Edits to a minibinder against a DUF7674 domain-containing protein

The target is a DUF7674 domain-containing protein from Hyphomicrobiales.

Target sequence: MVEPPITREDMFAPLLAADESFRPLWSAFLEEWADEAELPLYIALHALDEHIQEYLEAGRNEKLDAIFSVVERWHLHGDHYVRVAATVGLLEGLQNRLGAKPDKMAALERRLGPDCRRWWKRLNRFWQGDTDALSGLADRPSSP

Starting binder sequence: MTFDELIEKLKELKEMARFIATYAPELVDELEEELEEFEEEYEEFKEENPDSEDIEIIELFNLEEIKAYLLYIAKK

Computed backbone of the complex, before any changes:
Amino acid sequence: MVEPPITREDMFAPLLAADESFRPLWSAFLEEWADEAELPLYIALHALDEHIQEYLEAGRNEKLDAIFSVVERWHLHGDHYVRVAATVGLLEGLQNRLGAKPDKMAALERRLGPDCRRWWKRLNRFWQGDTDALSGLADRPSSP
Amino acid sequence: MTFDELIEKLKELKEMARFIATYAPELVDELEEELEEFEEEYEEFKEENPDSEDIEIIELFNLEEIKAYLLYIAKK
Repeated sequence: MVEPPITREDMFAPLLAADESFRPLWSAFLEEWADEAELPLYIALHALDEHIQEYLEAGRNEKLDAIFSVVERWHLHGDHYVRVAATVGLLEGLQNRLGAKPDKMAALERRLGPDCRRWWKRLNRFWQGDTDALSGLADRPSSP
Repeated sequence: MTFDELIEKLKELKEMARFIATYAPELVDELEEELEEFEEEYEEFKEENPDSEDIEIIELFNLEEIKAYLLYIAKK
């Protein structure tokens, strides 16, 4: 009936399936942090932001589309953690990296899925002072 | 402290964490002090406003990014 949400433990599996070129970065992250009781996944999200920026600068739109298909699933089907991390971790990091590059910012926005693009715009409004713009981000459709 | 003031402090804290982790790791003690101060102020806000919808918005930022940067700095 109700499918289980994507969790922090499995959110990167579909990303690796969509883009095998991220696997060396993911493997290095796991190896570096193997001794931590809880993996600091926002560091991995930072690495993914850099990886995405490299594809954007190289014009690899097919790679961007594959990655943001996964990010769309994070927003639509993720649990509380995954939904928050997708916006406040990944998208915010991209806005920080691209803030001085308006052509790249616009190019990236064109690759986002519809739900991801909605949160991208809301995140911009939040930083401009609309503190209610992120309301509902963590709310997941009902799940037992 | 008001909700708007807490949000502005949180934005500044996140910017400080990113800057320190990237450019100025020697300032990590200052980051830890600011995080501790924020956590104290936020706990007071929650005690004074236990049913506020504003708590959910602040919790979106959950400080996890800042804590990840602290671990990153400590590993070096």

All structures and binding effects described here are computed predictions, and none is an experimental measurement.

Step 1. L60R+K75Q scores far below the starting design, which remains the parent. In the parent, binder L60 on helix 3 packs against target L134 and L137, while K75 on helix 4 lies against target W33, hydrogen-bonds to the E32 backbone and pairs with D35. The variant cannot be placed reliably. A charge beside the target leucines and the loss of a salt bridge are both plausible costs.

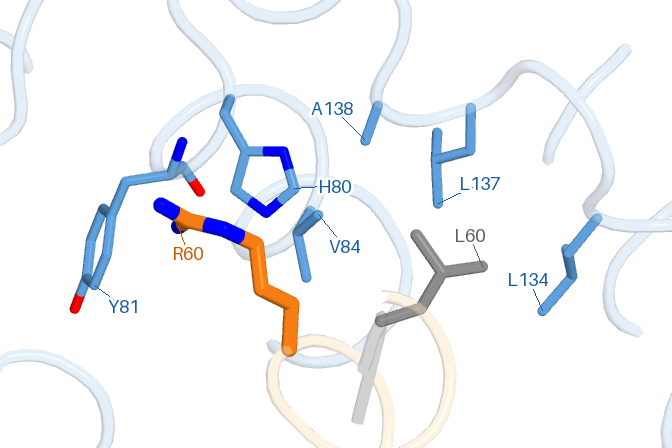
L60R is overlaid on the parent's pose near target V84, L134 and L137, with the old side chain gray, the new one orange and target residues blue. Only one of the repeated predictions is pictured each time, with dashes for its possible hydrogen bonds; a bond that most other predictions lack is treated as absent in the text.

Step 2. K14Y+R18K, both on helix 1, scores about level with the parent and is not kept. Binder K14 forms a salt bridge with target E92 and touches W127, whereas Y14 only rests against E92. Either residue at position 18 just grazes target N96. A new contact between binder I73 and target H46 may offset the losses.

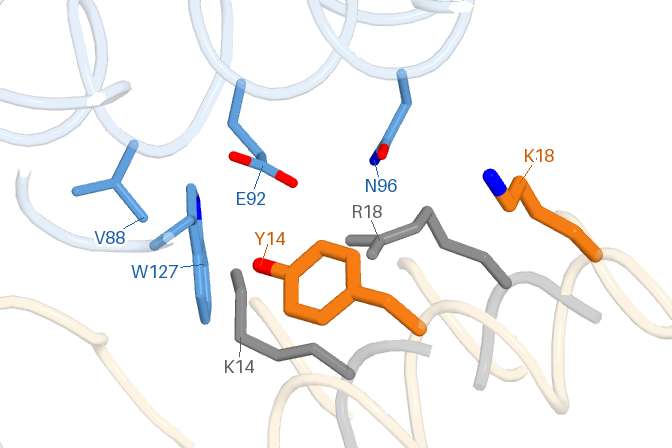
K14Y+R18K is shown with target E92, N96 and W127.

Step 3. F3V+K14E is a poorer predicted binder than the parent. On helix 1, V3 does not keep the phenylalanine's contact with target T131, and E14 puts a negative charge beside target E92, where lysine makes a salt bridge. Repulsion is the likelier cost, although the edits are not tested separately.

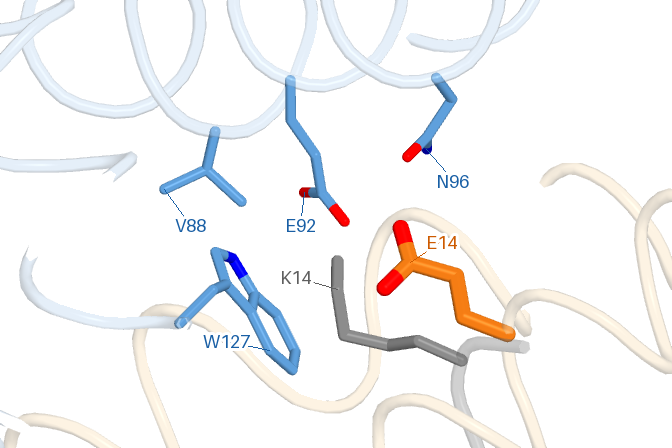
K14E is shown with target E92 and W127.

Step 4. I7F+L60W is predicted to bind far more weakly than the parent. Binder I7 on helix 1 normally sits against target F126 and T131, and L60 against L134 and L137. No dependable complex emerges, which suggests that one or both aromatic rings are too bulky for these sites.

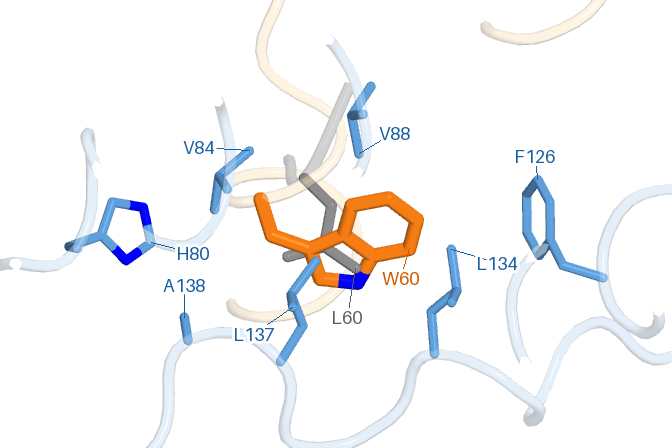
L60W is shown with target V84, L134 and L137.

Step 5. L60I+F61R scores below the parent. Binder I60 retains both target leucines and adds V84. Its neighbor on helix 3, F61, lies among target V88, F126 and W127; arginine keeps only F126 of these and gains a salt bridge to E92. Binder K14 also loses W127. The new charge pair apparently does not repay the lost hydrophobic packing.

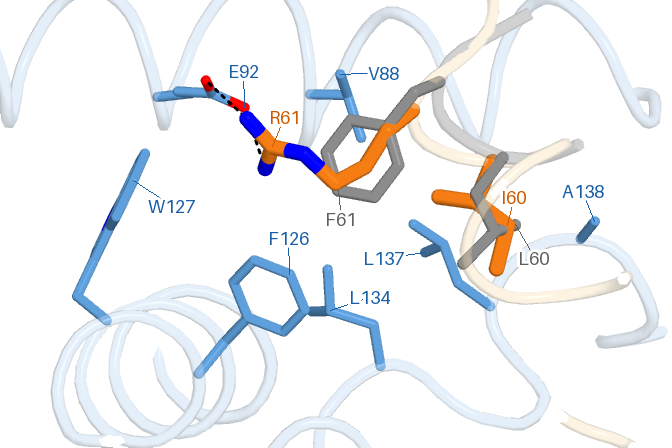
L60I+F61R is shown with target V88, E92, F126, W127, L134 and L137.

Step 6. L60A+K67Q is a better predicted binder and becomes the parent. Binder A60 keeps target L137 but gives up L134, and position 67 on helix 4 has no stable contact before or after. Elsewhere, binder D4 gains a hydrogen bond to target T131, I57 reaches D132 and F61 reaches E92, while K14 leaves W127. The smaller residue at 60 may let its neighbors settle differently, but a contribution from K67Q cannot be excluded.

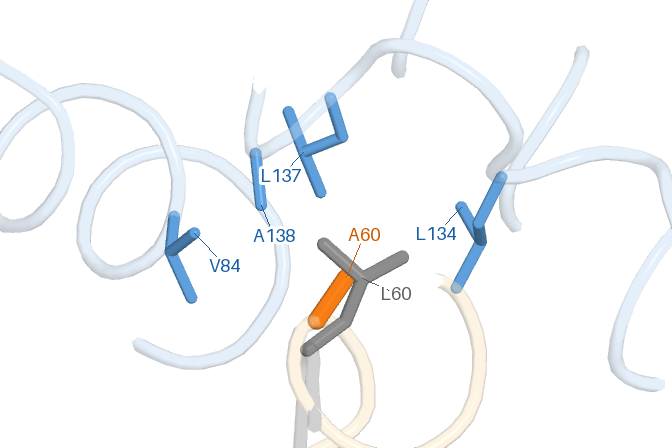
L60A is shown with target V84, L134 and L137.

Step 7. R18S+I57V scores far below the new parent. In that parent, binder R18 forms a salt bridge with target E92 and lies against N96, and serine holds neither. On helix 3, I57 contacts target D132, whereas V57 only brushes S135. Both shorter side chains seem to lack the necessary reach.

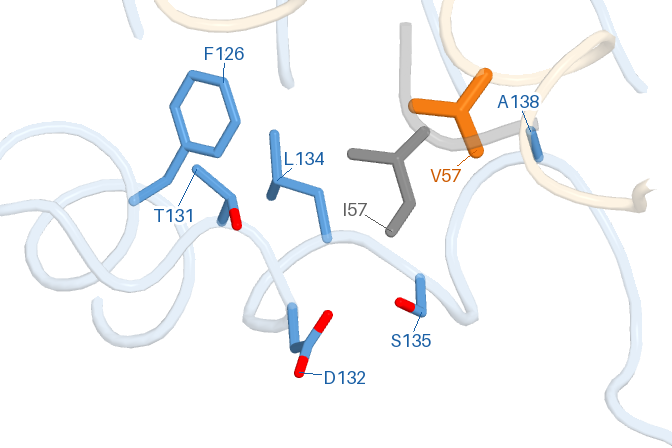
I57V is shown with target F126, D132 and S135.

Step 8. R18K+A68L is a far poorer predicted binder than the parent. Binder A68 on helix 4 sits against target I43, and the variant has no reliable pose to compare. Crowding by leucine is a reasonable suspicion. R18K appears tolerated in step 2, but arginine has no salt bridge to target E92 in that earlier parent, so the edit could matter here.

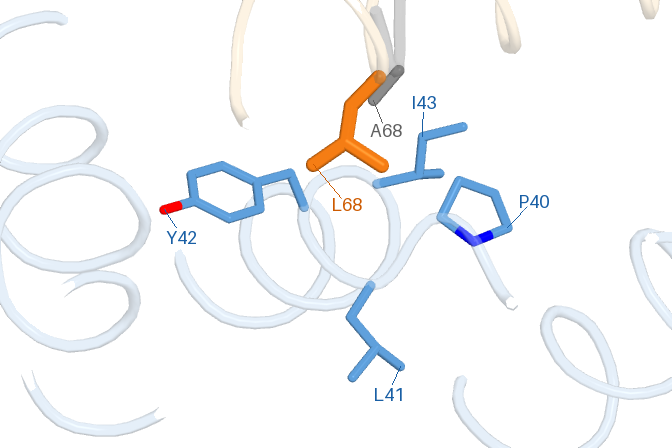
A68L is overlaid on the parent's pose near target P40, Y42 and I43.

Step 9. A60L+F61L is predicted to bind more weakly than the parent. Binder L60 regains target L134, but L61 keeps only V88 and F126, losing E92, W127 and L134. Helix 1 also loses its hydrogen bonds from D4 to target T131 and from K11 to the F126 backbone. Leucine probably cannot span the patch as a ring does, and restoring bulk at 60 may add to the cost.

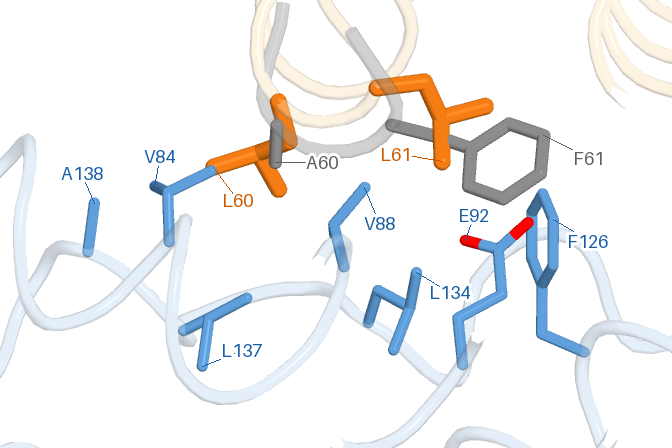
A60L+F61L is shown with target V88, F126, L134 and L137.

Step 10. With D4S+A68S, the design scores far below the parent. On helix 1, the hydrogen bond from D4 to target T131 gives way to a glancing contact, and binder N62 loses its hydrogen bond to target Y42. S68 still meets target I43, but a hydroxyl may suit that nonpolar surface poorly. Either edit could be responsible.

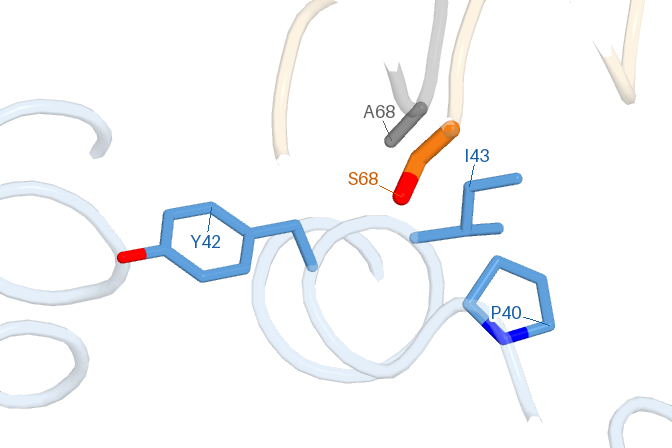
A68S is shown with target P40, Y42 and I43.

Step 11. F3N+L63V is predicted to bind more tightly and is carried forward as the parent. Binder N3 gives up target T131, and position 63 on helix 4 has no lasting contact in either form. Binder I57 gains target F126, L134 and S135, while D4 loses its hydrogen bond and F61 loses V88 and E92. Better seating of I57 may help, but the edited residues' own contacts do not explain the gain.

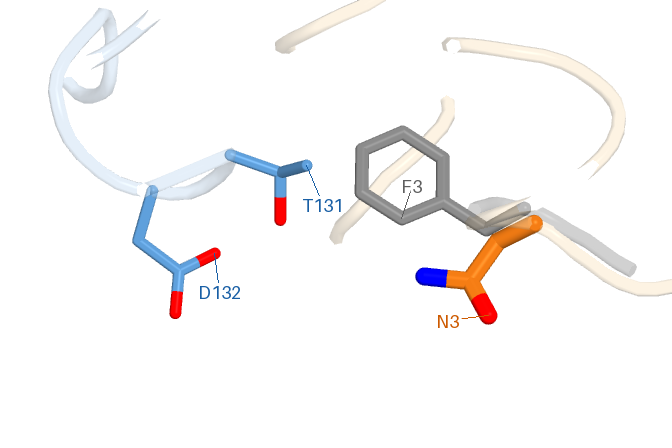
F3N is shown with target T131 and D132.

Step 12. R18Y+L71K scores far below this parent. Binder Y18 loses target E92 and N96 and merely skims R97. On helix 4, L71 rests on target W33 and P40; lysine keeps W33 and trades P40 for a salt bridge to E36. That bridge seems insufficient to cover the losses, which include the hydrogen bond from binder E56 to the target G136 backbone.

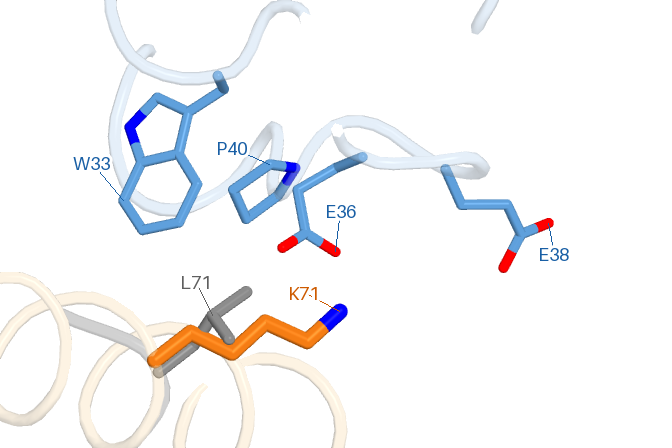
L71K is shown with target W33, E36 and P40.

Step 13. A68F+Y72M gives a much poorer predicted binder. In the parent, these helix 4 residues both touch target I43, and Y72 also lies against W33. The variant adopts no trustworthy pose. A ring at 68 may hold the helix away from the target, while methionine at 72 would forfeit aromatic packing.

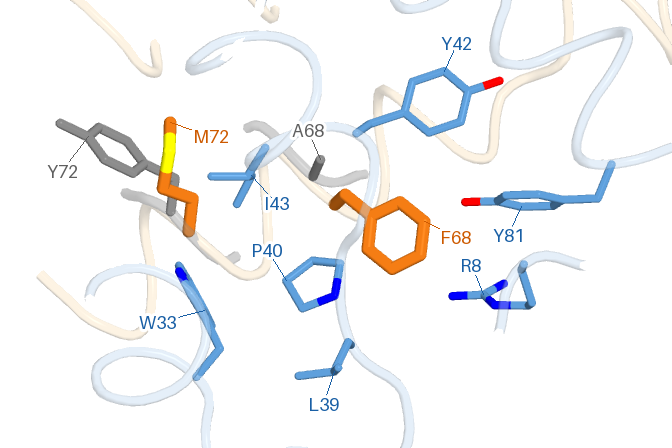
A68F+Y72M is shown with target W33, P40, Y42 and I43.

Step 14. R18Y+E64K is predicted to bind far more weakly than the parent. The edits remove the arginine paired with target E92 and reverse the charge of binder E64, which sits on helix 4 against target Y42. Without a reliable complex, the cost cannot be divided between them.

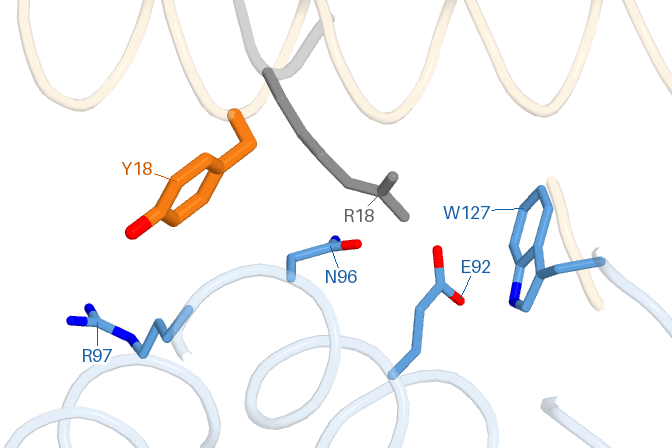
R18Y is shown with target E92, N96 and R97.

Step 15. R18Y+V63L scores far below the parent. Binder Y18 again exchanges target E92 and N96 for a faint contact with R97. L63 makes no stable contact, yet binder I57 loses target L134 and S135, and A60 loses L137. Every design containing R18Y drops sharply, which implicates the lost salt bridge, although none isolates that edit.

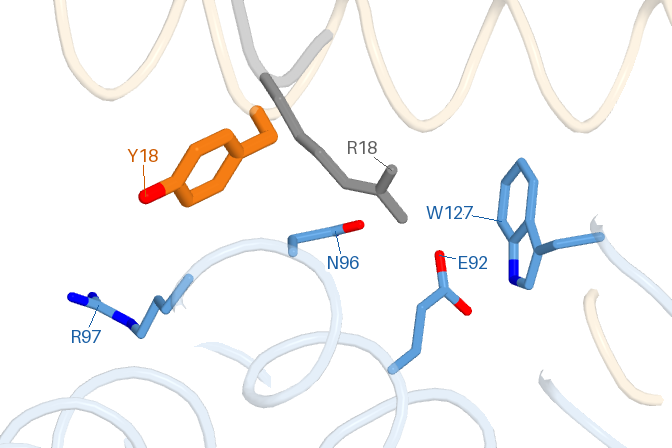
R18Y is shown among target E92, N96, R97 and W127.

Step 16. I57F+F61R is a far poorer predicted binder than the parent. Binder I57 and F61 share target F126 and L134, with I57 also reaching S135 and F61 reaching W127. The variant cannot be positioned with confidence, plausibly because added bulk and charge disrupt this mostly hydrophobic cluster.

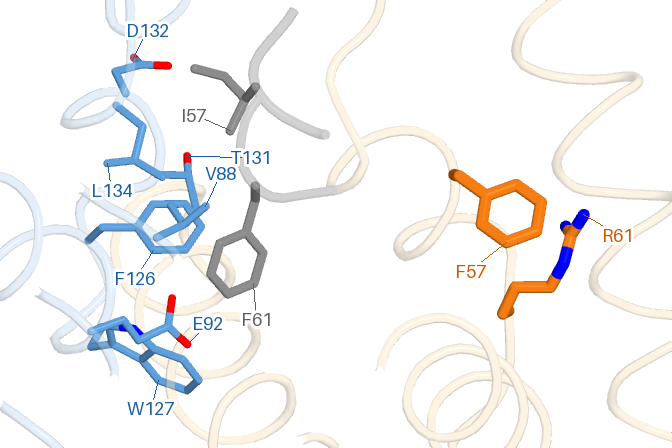
I57F+F61R is overlaid on the parent's pose near target F126, W127 and L134.

The best design comes from step 11 and carries F3N+L60A+L63V+K67Q. It scores far above the starting design, and its interface is predicted with confidence.

Final binder sequence: MTNDELIEKLKELKEMARFIATYAPELVDELEEELEEFEEEYEEFKEENPDSEDIEIIEAFNVEEIQAYLLYIAKK

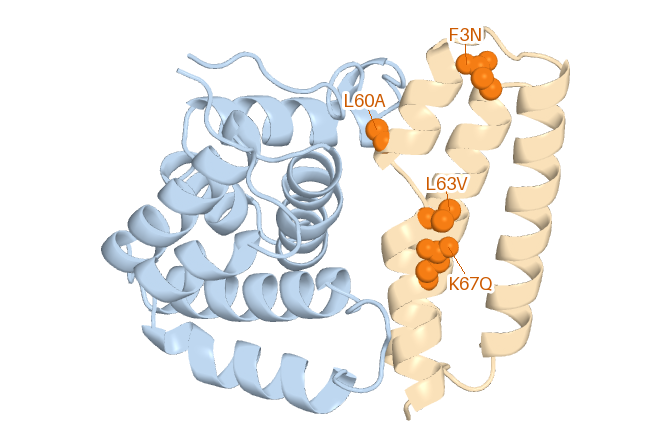
The final complex is shown with the target pale blue, the binder pale orange and side chains that differ from the start as orange spheres.

The predictions favor a binder that covers two largely hydrophobic patches, although paired edits leave each individual preference an inference. At target F126, W127, L134 and L137, they favor isoleucines at binder positions 7 and 57, phenylalanine at 61 and a small alanine at 60. At target W33, P40, Y42 and I43, they favor alanine at binder position 68, leucine at 71 and an aromatic Y72, flanked by E64 and K75. Target E92 is best met by positive side chains, particularly binder R18, with K14 alongside. Binder N3, V63 and Q67 accompany the gains without steady target contacts.

The predictions disfavor bulky or charged residues at binder position 60, larger or polar residues at 68, and smaller or larger substitutes for I57. They also weigh against an acid at 14, serine or tyrosine at 18, loss of the ring at 61, and exchanging hydrophobic packing at 61 or 71 for a salt bridge.